Engineer: The target is a GTP-binding protein from Megamimivirinae: MSHNIASTIRNYYPKLFVKETIQNDFKLPPEKYDGHIEYKRTLINCDNIKIEQYATQMKWRIFQRKKLRATYFIGVDDDGSIYGLDNNELFESFKCFIEIANKINASIIGVNVIQINNKIIIKTGVMKKKMENEYIDFEDNNNY

The starting antibody Fv, numbered sequentially along each chain, is: VH: EVTLKESGPALVKPTQTLTLTCTFSGFSASSQGVGVGWIRQPPGKALEWLANIHWNDEKSYNPSLKNRLTISKDTSKNQVVLTMTNMDPVDTATYYCARLFLTTIYVWGQGTMVTVSS VL: DIQMTQSPSSLSASVGDRVTITCLASEDIENQLAWYQQKPGKAPKLLIYAASLLQSGVPSRFSGSGSGTDYTLTISSLQPEDFATYYCQQNYSDSWTFGGGTKVEIK

The predicted pose of the binder on its target:
């Protein structure tokens, strides 16, 4: 079942795709108010209004740090508990995620389909293009 | 809002090269996951996939027609071009271009009829 | 190439009937299948993608099901506007193939 969406993601992002399986009870910490990490229970029923709202939120998460990257956990509630996605939710959430990223010209930089016991979530990343001076001319060389 | 329109000759002689242009609006061919495909349908017959071009310039062709097909895009003009060499009367069909997202054909153009006759 | 065998090739049904169209793939296509409706003289229209996901604006009487090699399009209560030819299409492989079509005629 869930193998279907993993195959689709692998076909579109072969160098970025990772499939993981975790047998233990796994829980993430509660989502932080600020920072570059966003939890979404699902990304379904994405009309233009939702895409605009989520695109604004994605941009805000990306600009939380100098690397201009954000990490999304899809299938995870705000308290860090694993909701999990069924096959339809997986496909629709990934489709919507790409549409959101496209809205702000952000590049997808990783896609992990993670099976945690019976539940499946998506961990994925997005990045905005860096200016050369932001990468090389930063006073803080440790943020490379 | 997404629209696609096919343009090209209505009549082509056997052995000639067919060039079809898909002009579209409401999306960018450079957006992640986006593609444009070509599908044809002989009169009264089933659909046959021809070729795709994707946002990352990856291309795919129907293996039975691969030696005759070339697909290209011009993102700044919102156009995709299909070229098919050595046309034959069996290639008489309605030719559609279509907007793809991931692996799915979401929106079809109206189609253009191409007749190949000697 | 993955062959898509669609059945029946045609059928006649009355308004209100439940209509079932099947599509058999020559190998497992992992639910990467779409259904299209085509009315005479018109371009095809997407109904179902990923085997079971209903495209926006498509009436809820249409549904898709199946897995592996066996897939089904169901129209729960046939309407006069559903007179059309229906095609399945696999998008699992790099070489997309369509079924031969099913013509649905209203009695």
């Amino acid at each position: 079942m869930s193998h279907n969406i993993a195959s689709t993601i692998r076909n579109y992002y072969p160098k970025l795709f990772v499939k993981e399986t975790i047998q233990n009870d796994f829980k993430l910490p509660p989502e932080k108010y600020d920072g570059h990490i966003e939890y979404k229970r699902t990304l379904i029923n994405c009309d233009n209004i939702k895409i605009e709202q989520y695109a604004t939120q994605m941009k805000w998460r990306i600009f939380q740090r100098k690397k201009l990257r954000a990490t999304y956990f899809i299938g995870v509630d705000d308290d860090g508990s694993i909701y999990g996605l069924d096959n339809n939710e997986l496909f629709e959430s990934f489709k919507c995620f790409i549409e959101i990223a496209n809205k702000i010209n952000a590049s997808i930089i990783g896609v992990n389909v993670i099976q945690i016991n019976n539940k499946i979530i998506i961990k994925t990343g997005v990045m905005k293009k860096k200016m050369e001076n932001e990468y090389i001319d930063f006073e803080d060389n440790n943020n490379y | 809002e997404v629209t696609l329109k096919e343009s090209g000759p209505a009549l082509v002689k056997p052995t000639q090269t067919l060039t079809l242009t898909c002009t579209f609006s409401g999306f960018s061919a450079s957006s992640q996951g986006v593609g444009v495909g070509w599908i044809r349908q002989p009169p009264g017959k089933a659909l046959e996939w021809l070729a795709n071009i994707h946002w990352n310039d990856e291309k795919s062709y129907n293996p039975s027609l691969k030696n005759r097909l070339t697909i290209s895009k011009d993102t700044s003009k919102n156009q995709v071009v299909l070229t098919m060499t050595n046309m034959d009367p069996v290639d008489t069909a309605t030719y559609y271009c279509a907007r793809l997202f991931l692996t799915t054909i979401y929106v079809w153009g109206q189609g253009t009829m191409v007749t190949v006759s000697s | 190439d993955i062959q898509m065998t669609q059945s029946p090739s045609s059928l006649s049904a009355s308004v209100g009937d439940r209509v079932t169209i099947t599509c058999l793939a020559s190998e497992d296509i992992e639910n990467q299948l779409a259904w299209y409706q085509q009315k005479p003289g018109k371009a095809p229209k997407l109904l179902i993608y990923a085997a079971s996901l209903l495209q926006s604006g498509v009436p809820s009487r249409f549904s898709g099901s199946g897995s592996g090699t066996d897939y089904t399009l169901t129209i729960s209560s046939l309407q006069p506007e559903d007179f059309a030819t229906y095609y399945c299409q696999q998008n699992y492989s790099d070489s997309w193939t369509f079924g031969g079509g099913t013509k649905v005629e209203i009695k």

Analyst: All structures and outcomes here are computed predictions, judged at the binding interface rather than measured.

Engineer: What happens in round one, with VH L102I and VL Y49R?

Analyst: The pair is predicted to be tolerated without gain, so the parent sequence stays. VH I102 loses leucine's contacts with target Y12 and rests against F91, K95 and I98. VL R49 forms a salt bridge with target E92 but approaches the similarly charged K95. The pose shifts, and gains and losses may cancel.

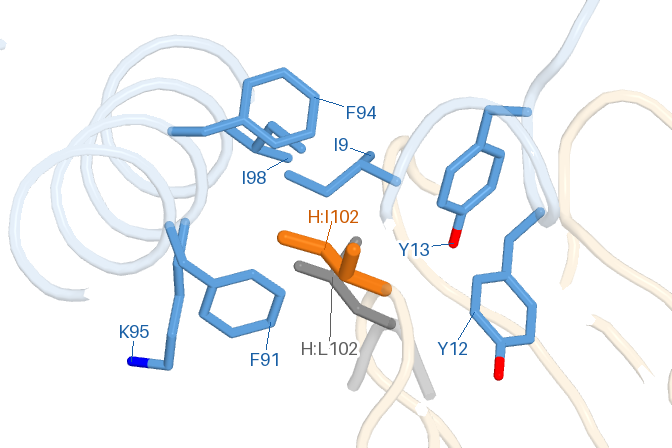
VH L102I is shown near target Y12, F91, K95 and I98, with the old side chain gray, the new orange and target residues blue. Each close-up shows one of several predicted models, with close polar atoms joined by dashes; the text counts only contacts that most of the models share.

Engineer: What about VH S31D and G33Q?

Analyst: They are predicted to be strongly advantageous, and both enter the parent sequence. VH D31 lies against target N102, which serine only grazed. Where glycine hardly reached target Y12, VH Q33 hydrogen-bonds to its backbone and packs against Y12, Y13 and I98. Filling that space plausibly helps, though neither replacement is tested alone.

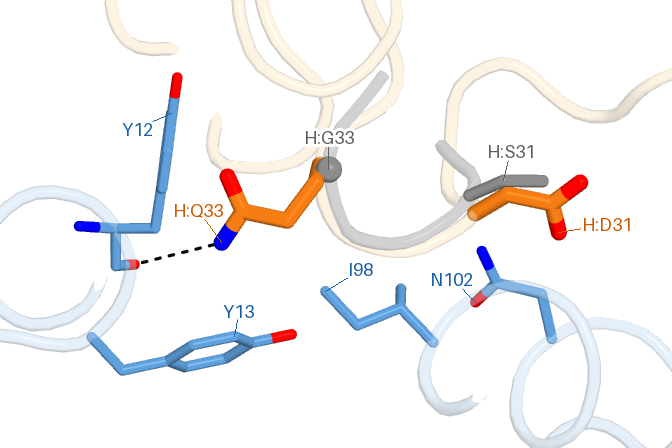
VH G33Q and S31D appear with target Y12, Y13, I98 and N102.

Engineer: And VH F101I and T103Y with VL Y49N?

Analyst: This round is predicted to be severely damaging. In the parent sequence, VH F101 covers target K95, I98 and E99, VH T103 hydrogen-bonds to target Y12, and VL Y49 to target E92. The variant has no reliable pose, so its contacts cannot explain the result.

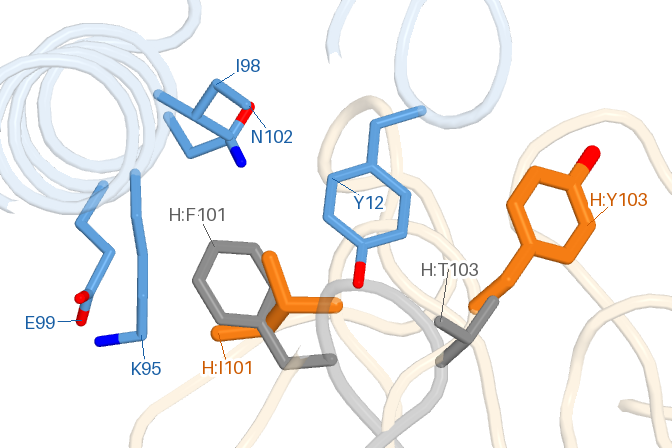
VH F101I and T103Y are drawn with target Y12, K95, I98 and E99.

Engineer: How do VH Q33E and Y106E fare?

Analyst: The prediction is that they are very damaging. VH E33 keeps only target Y13, losing Y12 and I98. VH E106 trades packing against target K95 for a salt bridge, close to the negative E99, and VL Y49 loses its hydrogen bond. Giving up the glutamine's contacts may be the main cost.

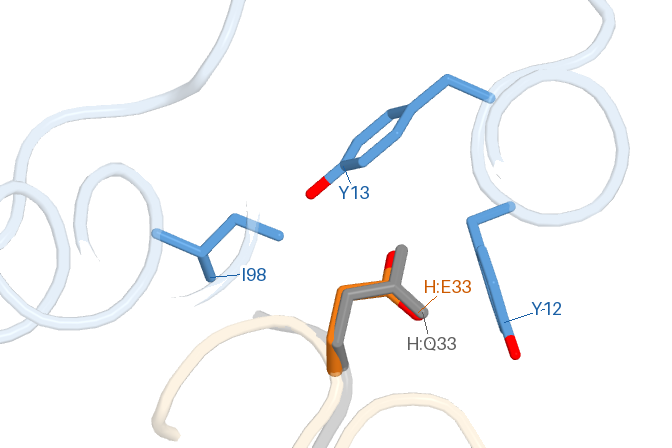
VH Q33E is shown beside target Y12, Y13 and I98.

Engineer: What follows from VL Y49D and L53Y?

Analyst: Together they are predicted to be strongly damaging. VL D49 gains a salt bridge to target K95 but gives up F91 and E92, while VL Y53 adds target F91 to its N88 contact. VH Q33 also loses target I98, and VH T103 its hydrogen bond. The new contacts apparently fail to compensate.

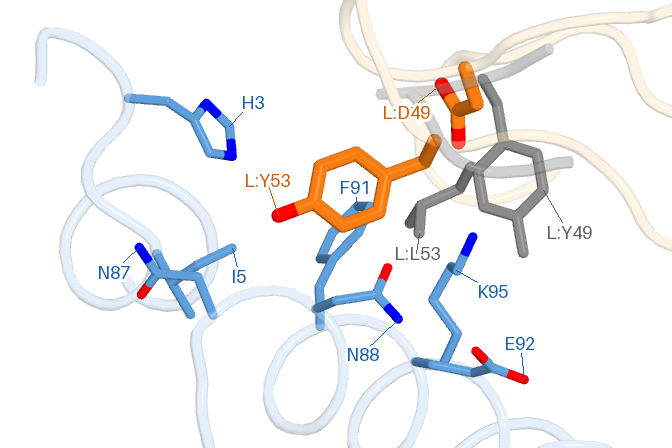
VL L53Y and Y49D appear with target N88, F91, E92 and K95.

Engineer: What about VH Q32G with VL L53A?

Analyst: That combination is predicted to be severely damaging, and its placement is uncertain. VH Q32 hydrogen-bonds to target N102 and the backbone of A106 and I108, while VL L53 touches target N88. Trimming both side chains probably removes useful anchors.

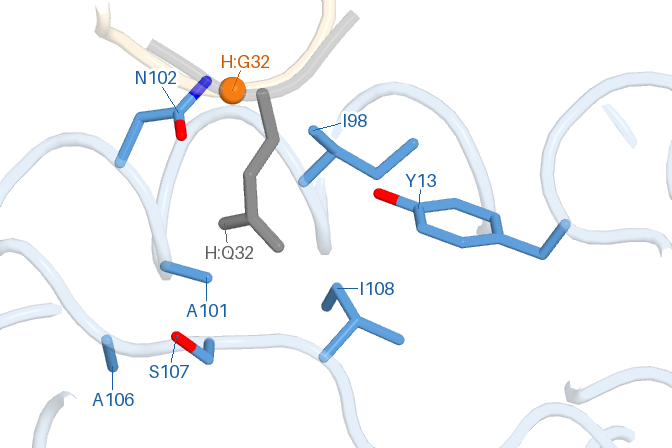
VH Q32G is overlaid on the parent pose near target N102, A106 and I108.

Engineer: And VH F101L with Y106V?

Analyst: These too are predicted to be very damaging. Both original rings lie against target K95, and smaller aliphatic groups may cover it poorly, but there is no dependable pose to confirm this.

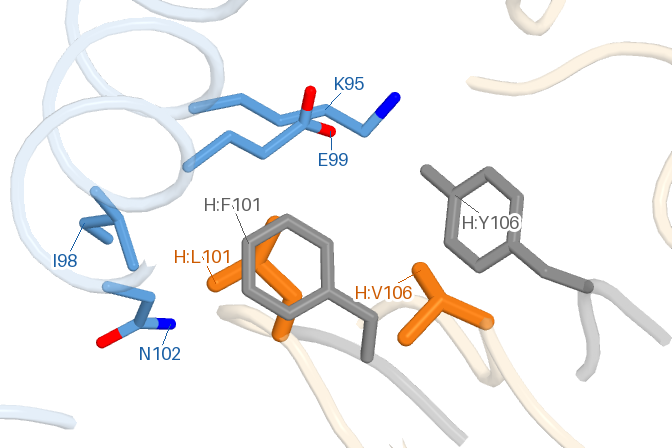
VH F101L and Y106V are shown with target K95, I98 and E99.

Engineer: How about VH D31G, F101L and L102Y?

Analyst: The trio is predicted to be strongly damaging. It alters the residues touching target N102 and the patch around Y12, F94, K95 and I98. The variant cannot be placed reliably, leaving the cause unresolved.

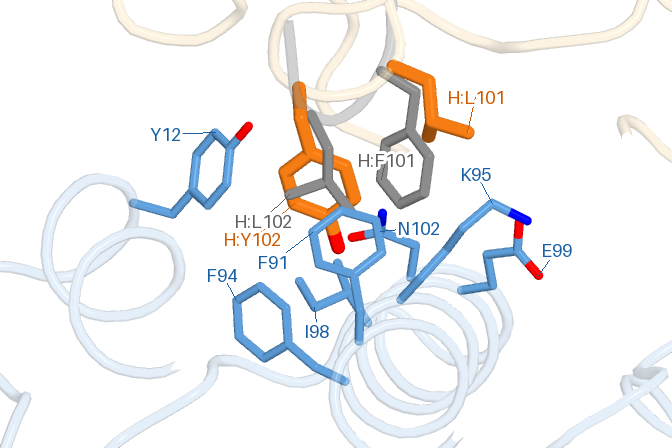
VH L102Y and F101L are overlaid on the parent pose near target Y12, F94, K95 and I98.

Engineer: What do VH D31E and VL Q32L do?

Analyst: They are predicted to be tolerated, leaving the parent sequence unchanged. VH E31 has less contact with target N102, while VL L32 settles against target T8, which glutamine only brushed. VL S52 gains a hydrogen bond and VL Y49 loses one, suggesting an even trade.

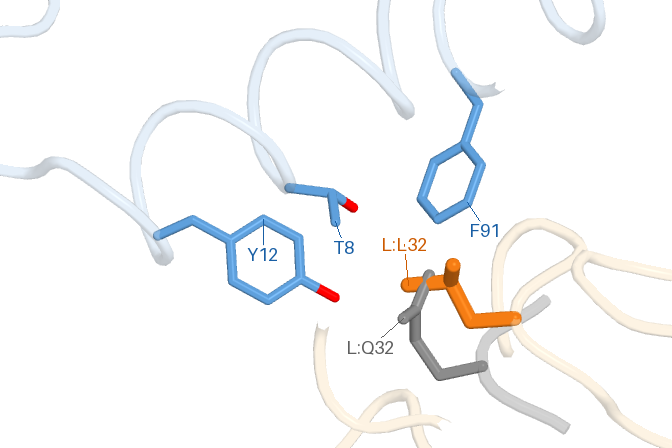
VL Q32L appears with target T8, Y12 and F91.

Engineer: And VH D31I with Y106V?

Analyst: A severely damaging effect is predicted. The original residues touch target N102 and K95, respectively. Beta-branched side chains may fit less well, but no trustworthy pose shows how.

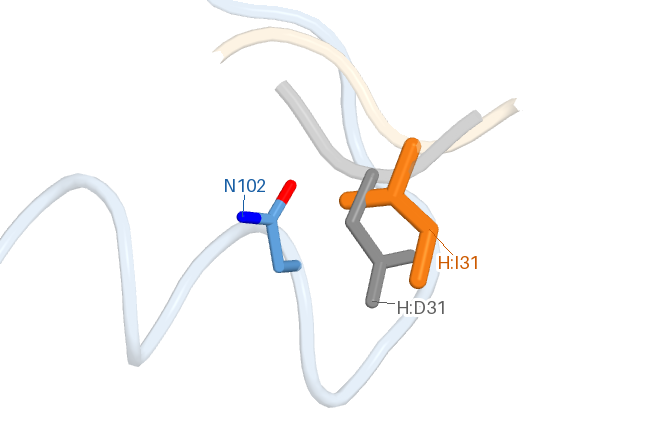
VH D31I is overlaid on the parent pose beside target N102.

Engineer: What comes of VH Q33G and Y106E with VL Q32Y?

Analyst: The round is predicted to be damaging. VL Y32 adds hydrogen bonds to target T8 and the N4 backbone, and VH E106 pairs with target K95. However, VH G33 loses all the glutamine's contacts, which may outweigh those gains.

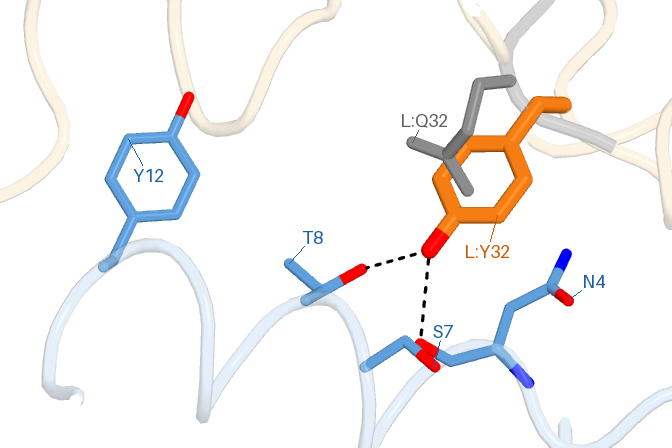
VL Q32Y is drawn with target N4, S7, T8 and Y12.

Engineer: What about VH Q32F and T103K?

Analyst: They are predicted to be very damaging, with no settled pose. Phenylalanine cannot reproduce glutamine's side-chain hydrogen bonds to the target strand at A106 and I108, a plausible cost. The threonine that bonds to target Y12 is also gone.

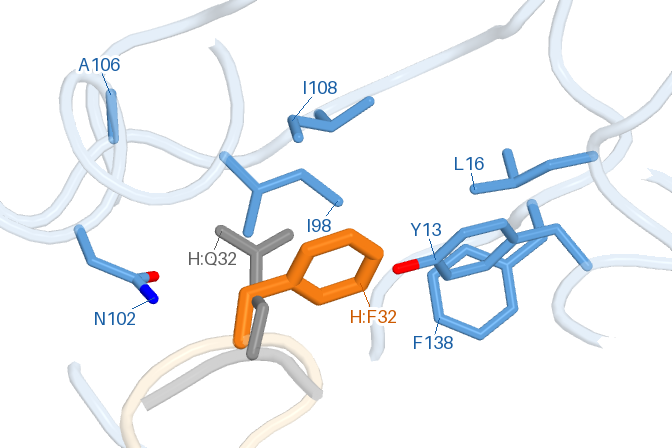
VH Q32F is shown among target Y13, N102, A106 and I108.

Engineer: And VH Q32E, T103K and Y106E?

Analyst: This set is predicted to be advantageous, and all three join the parent sequence. VH E32 loses target A106 but still hydrogen-bonds to the I108 backbone and adds a bond to Y13. VH K103 touches target Y12 without threonine's hydrogen bond. VH E106 forms a salt bridge with target K95 despite nearby E99. Elsewhere, VH S30 gains a bond to target K129, and VL Q55 to target K95. No single replacement can take the credit.

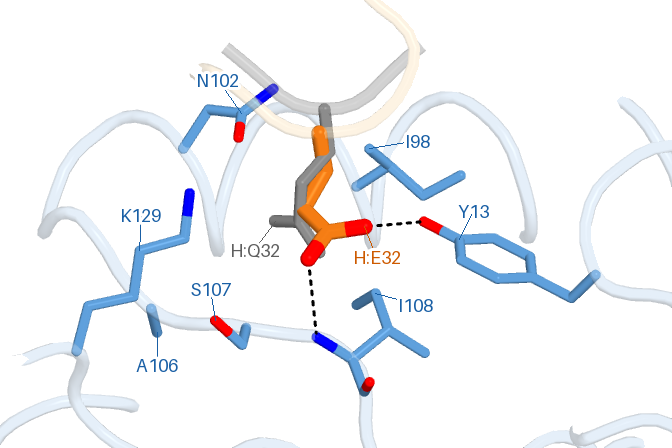
VH Q32E appears with target Y13, N102, S107 and I108.

Engineer: How do VH S30D and L102I fare with VL E30L?

Analyst: They are predicted to be strongly damaging. Each position loses a backbone hydrogen bond: VH 30 to target K129, VH 102 to target Y12, and VL 30 to target H3. VH I102 preserves the packing, so the lost bonds may be responsible.

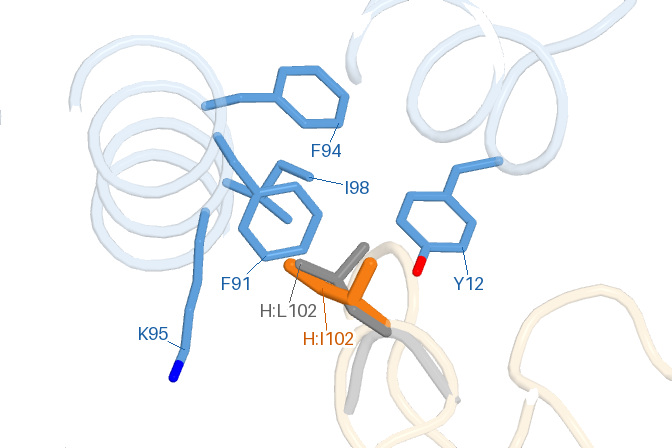
VH L102I is shown with target Y12, F94, K95 and I98.

Engineer: Which design is best overall?

Analyst: The one carrying VH S31D, Q32E, G33Q, T103K and Y106E, with VL unchanged. It is predicted to be far better than the start, with a confidently modelled interface: VH: EVTLKESGPALVKPTQTLTLTCTFSGFSASDEQVGVGWIRQPPGKALEWLANIHWNDEKSYNPSLKNRLTISKDTSKNQVVLTMTNMDPVDTATYYCARLFLKTIEVWGQGTMVTVSS VL: DIQMTQSPSSLSASVGDRVTITCLASEDIENQLAWYQQKPGKAPKLLIYAASLLQSGVPSRFSGSGSGTDYTLTISSLQPEDFATYYCQQNYSDSWTFGGGTKVEIK

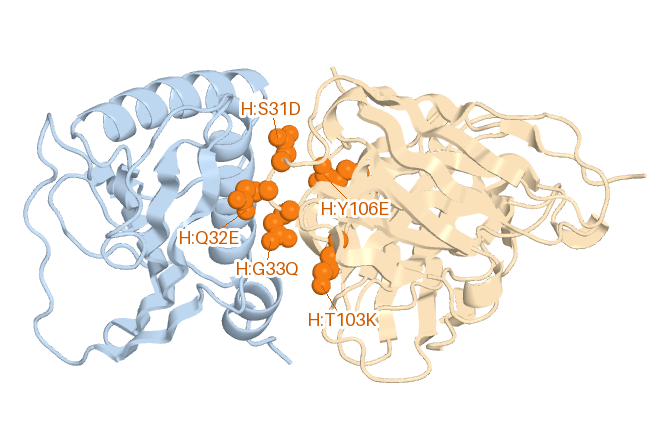
The final complex shows the target pale blue, the binder pale orange and the changed side chains as orange spheres.

Engineer: What does this target want from a binder?

Analyst: The predictions favor a polar VH CDR-H1: an acidic residue at 31 beside target N102, glutamate or glutamine at VH 32 bonding to the target strand, and glutamine at VH 33 against target Y12 and Y13. They favor keeping aromatic VH F101 and VL Y49, plus hydrophobic VH L102, along the target helix around K95. VH K103 and E106 are favored only together with VH E32.

They disfavor glycine or phenylalanine at VH 32, replacing VH Q33, shrinking VH F101, valine at VH 106, and short polar residues at VL 49. Every round combines replacements, so these individual preferences remain inferences.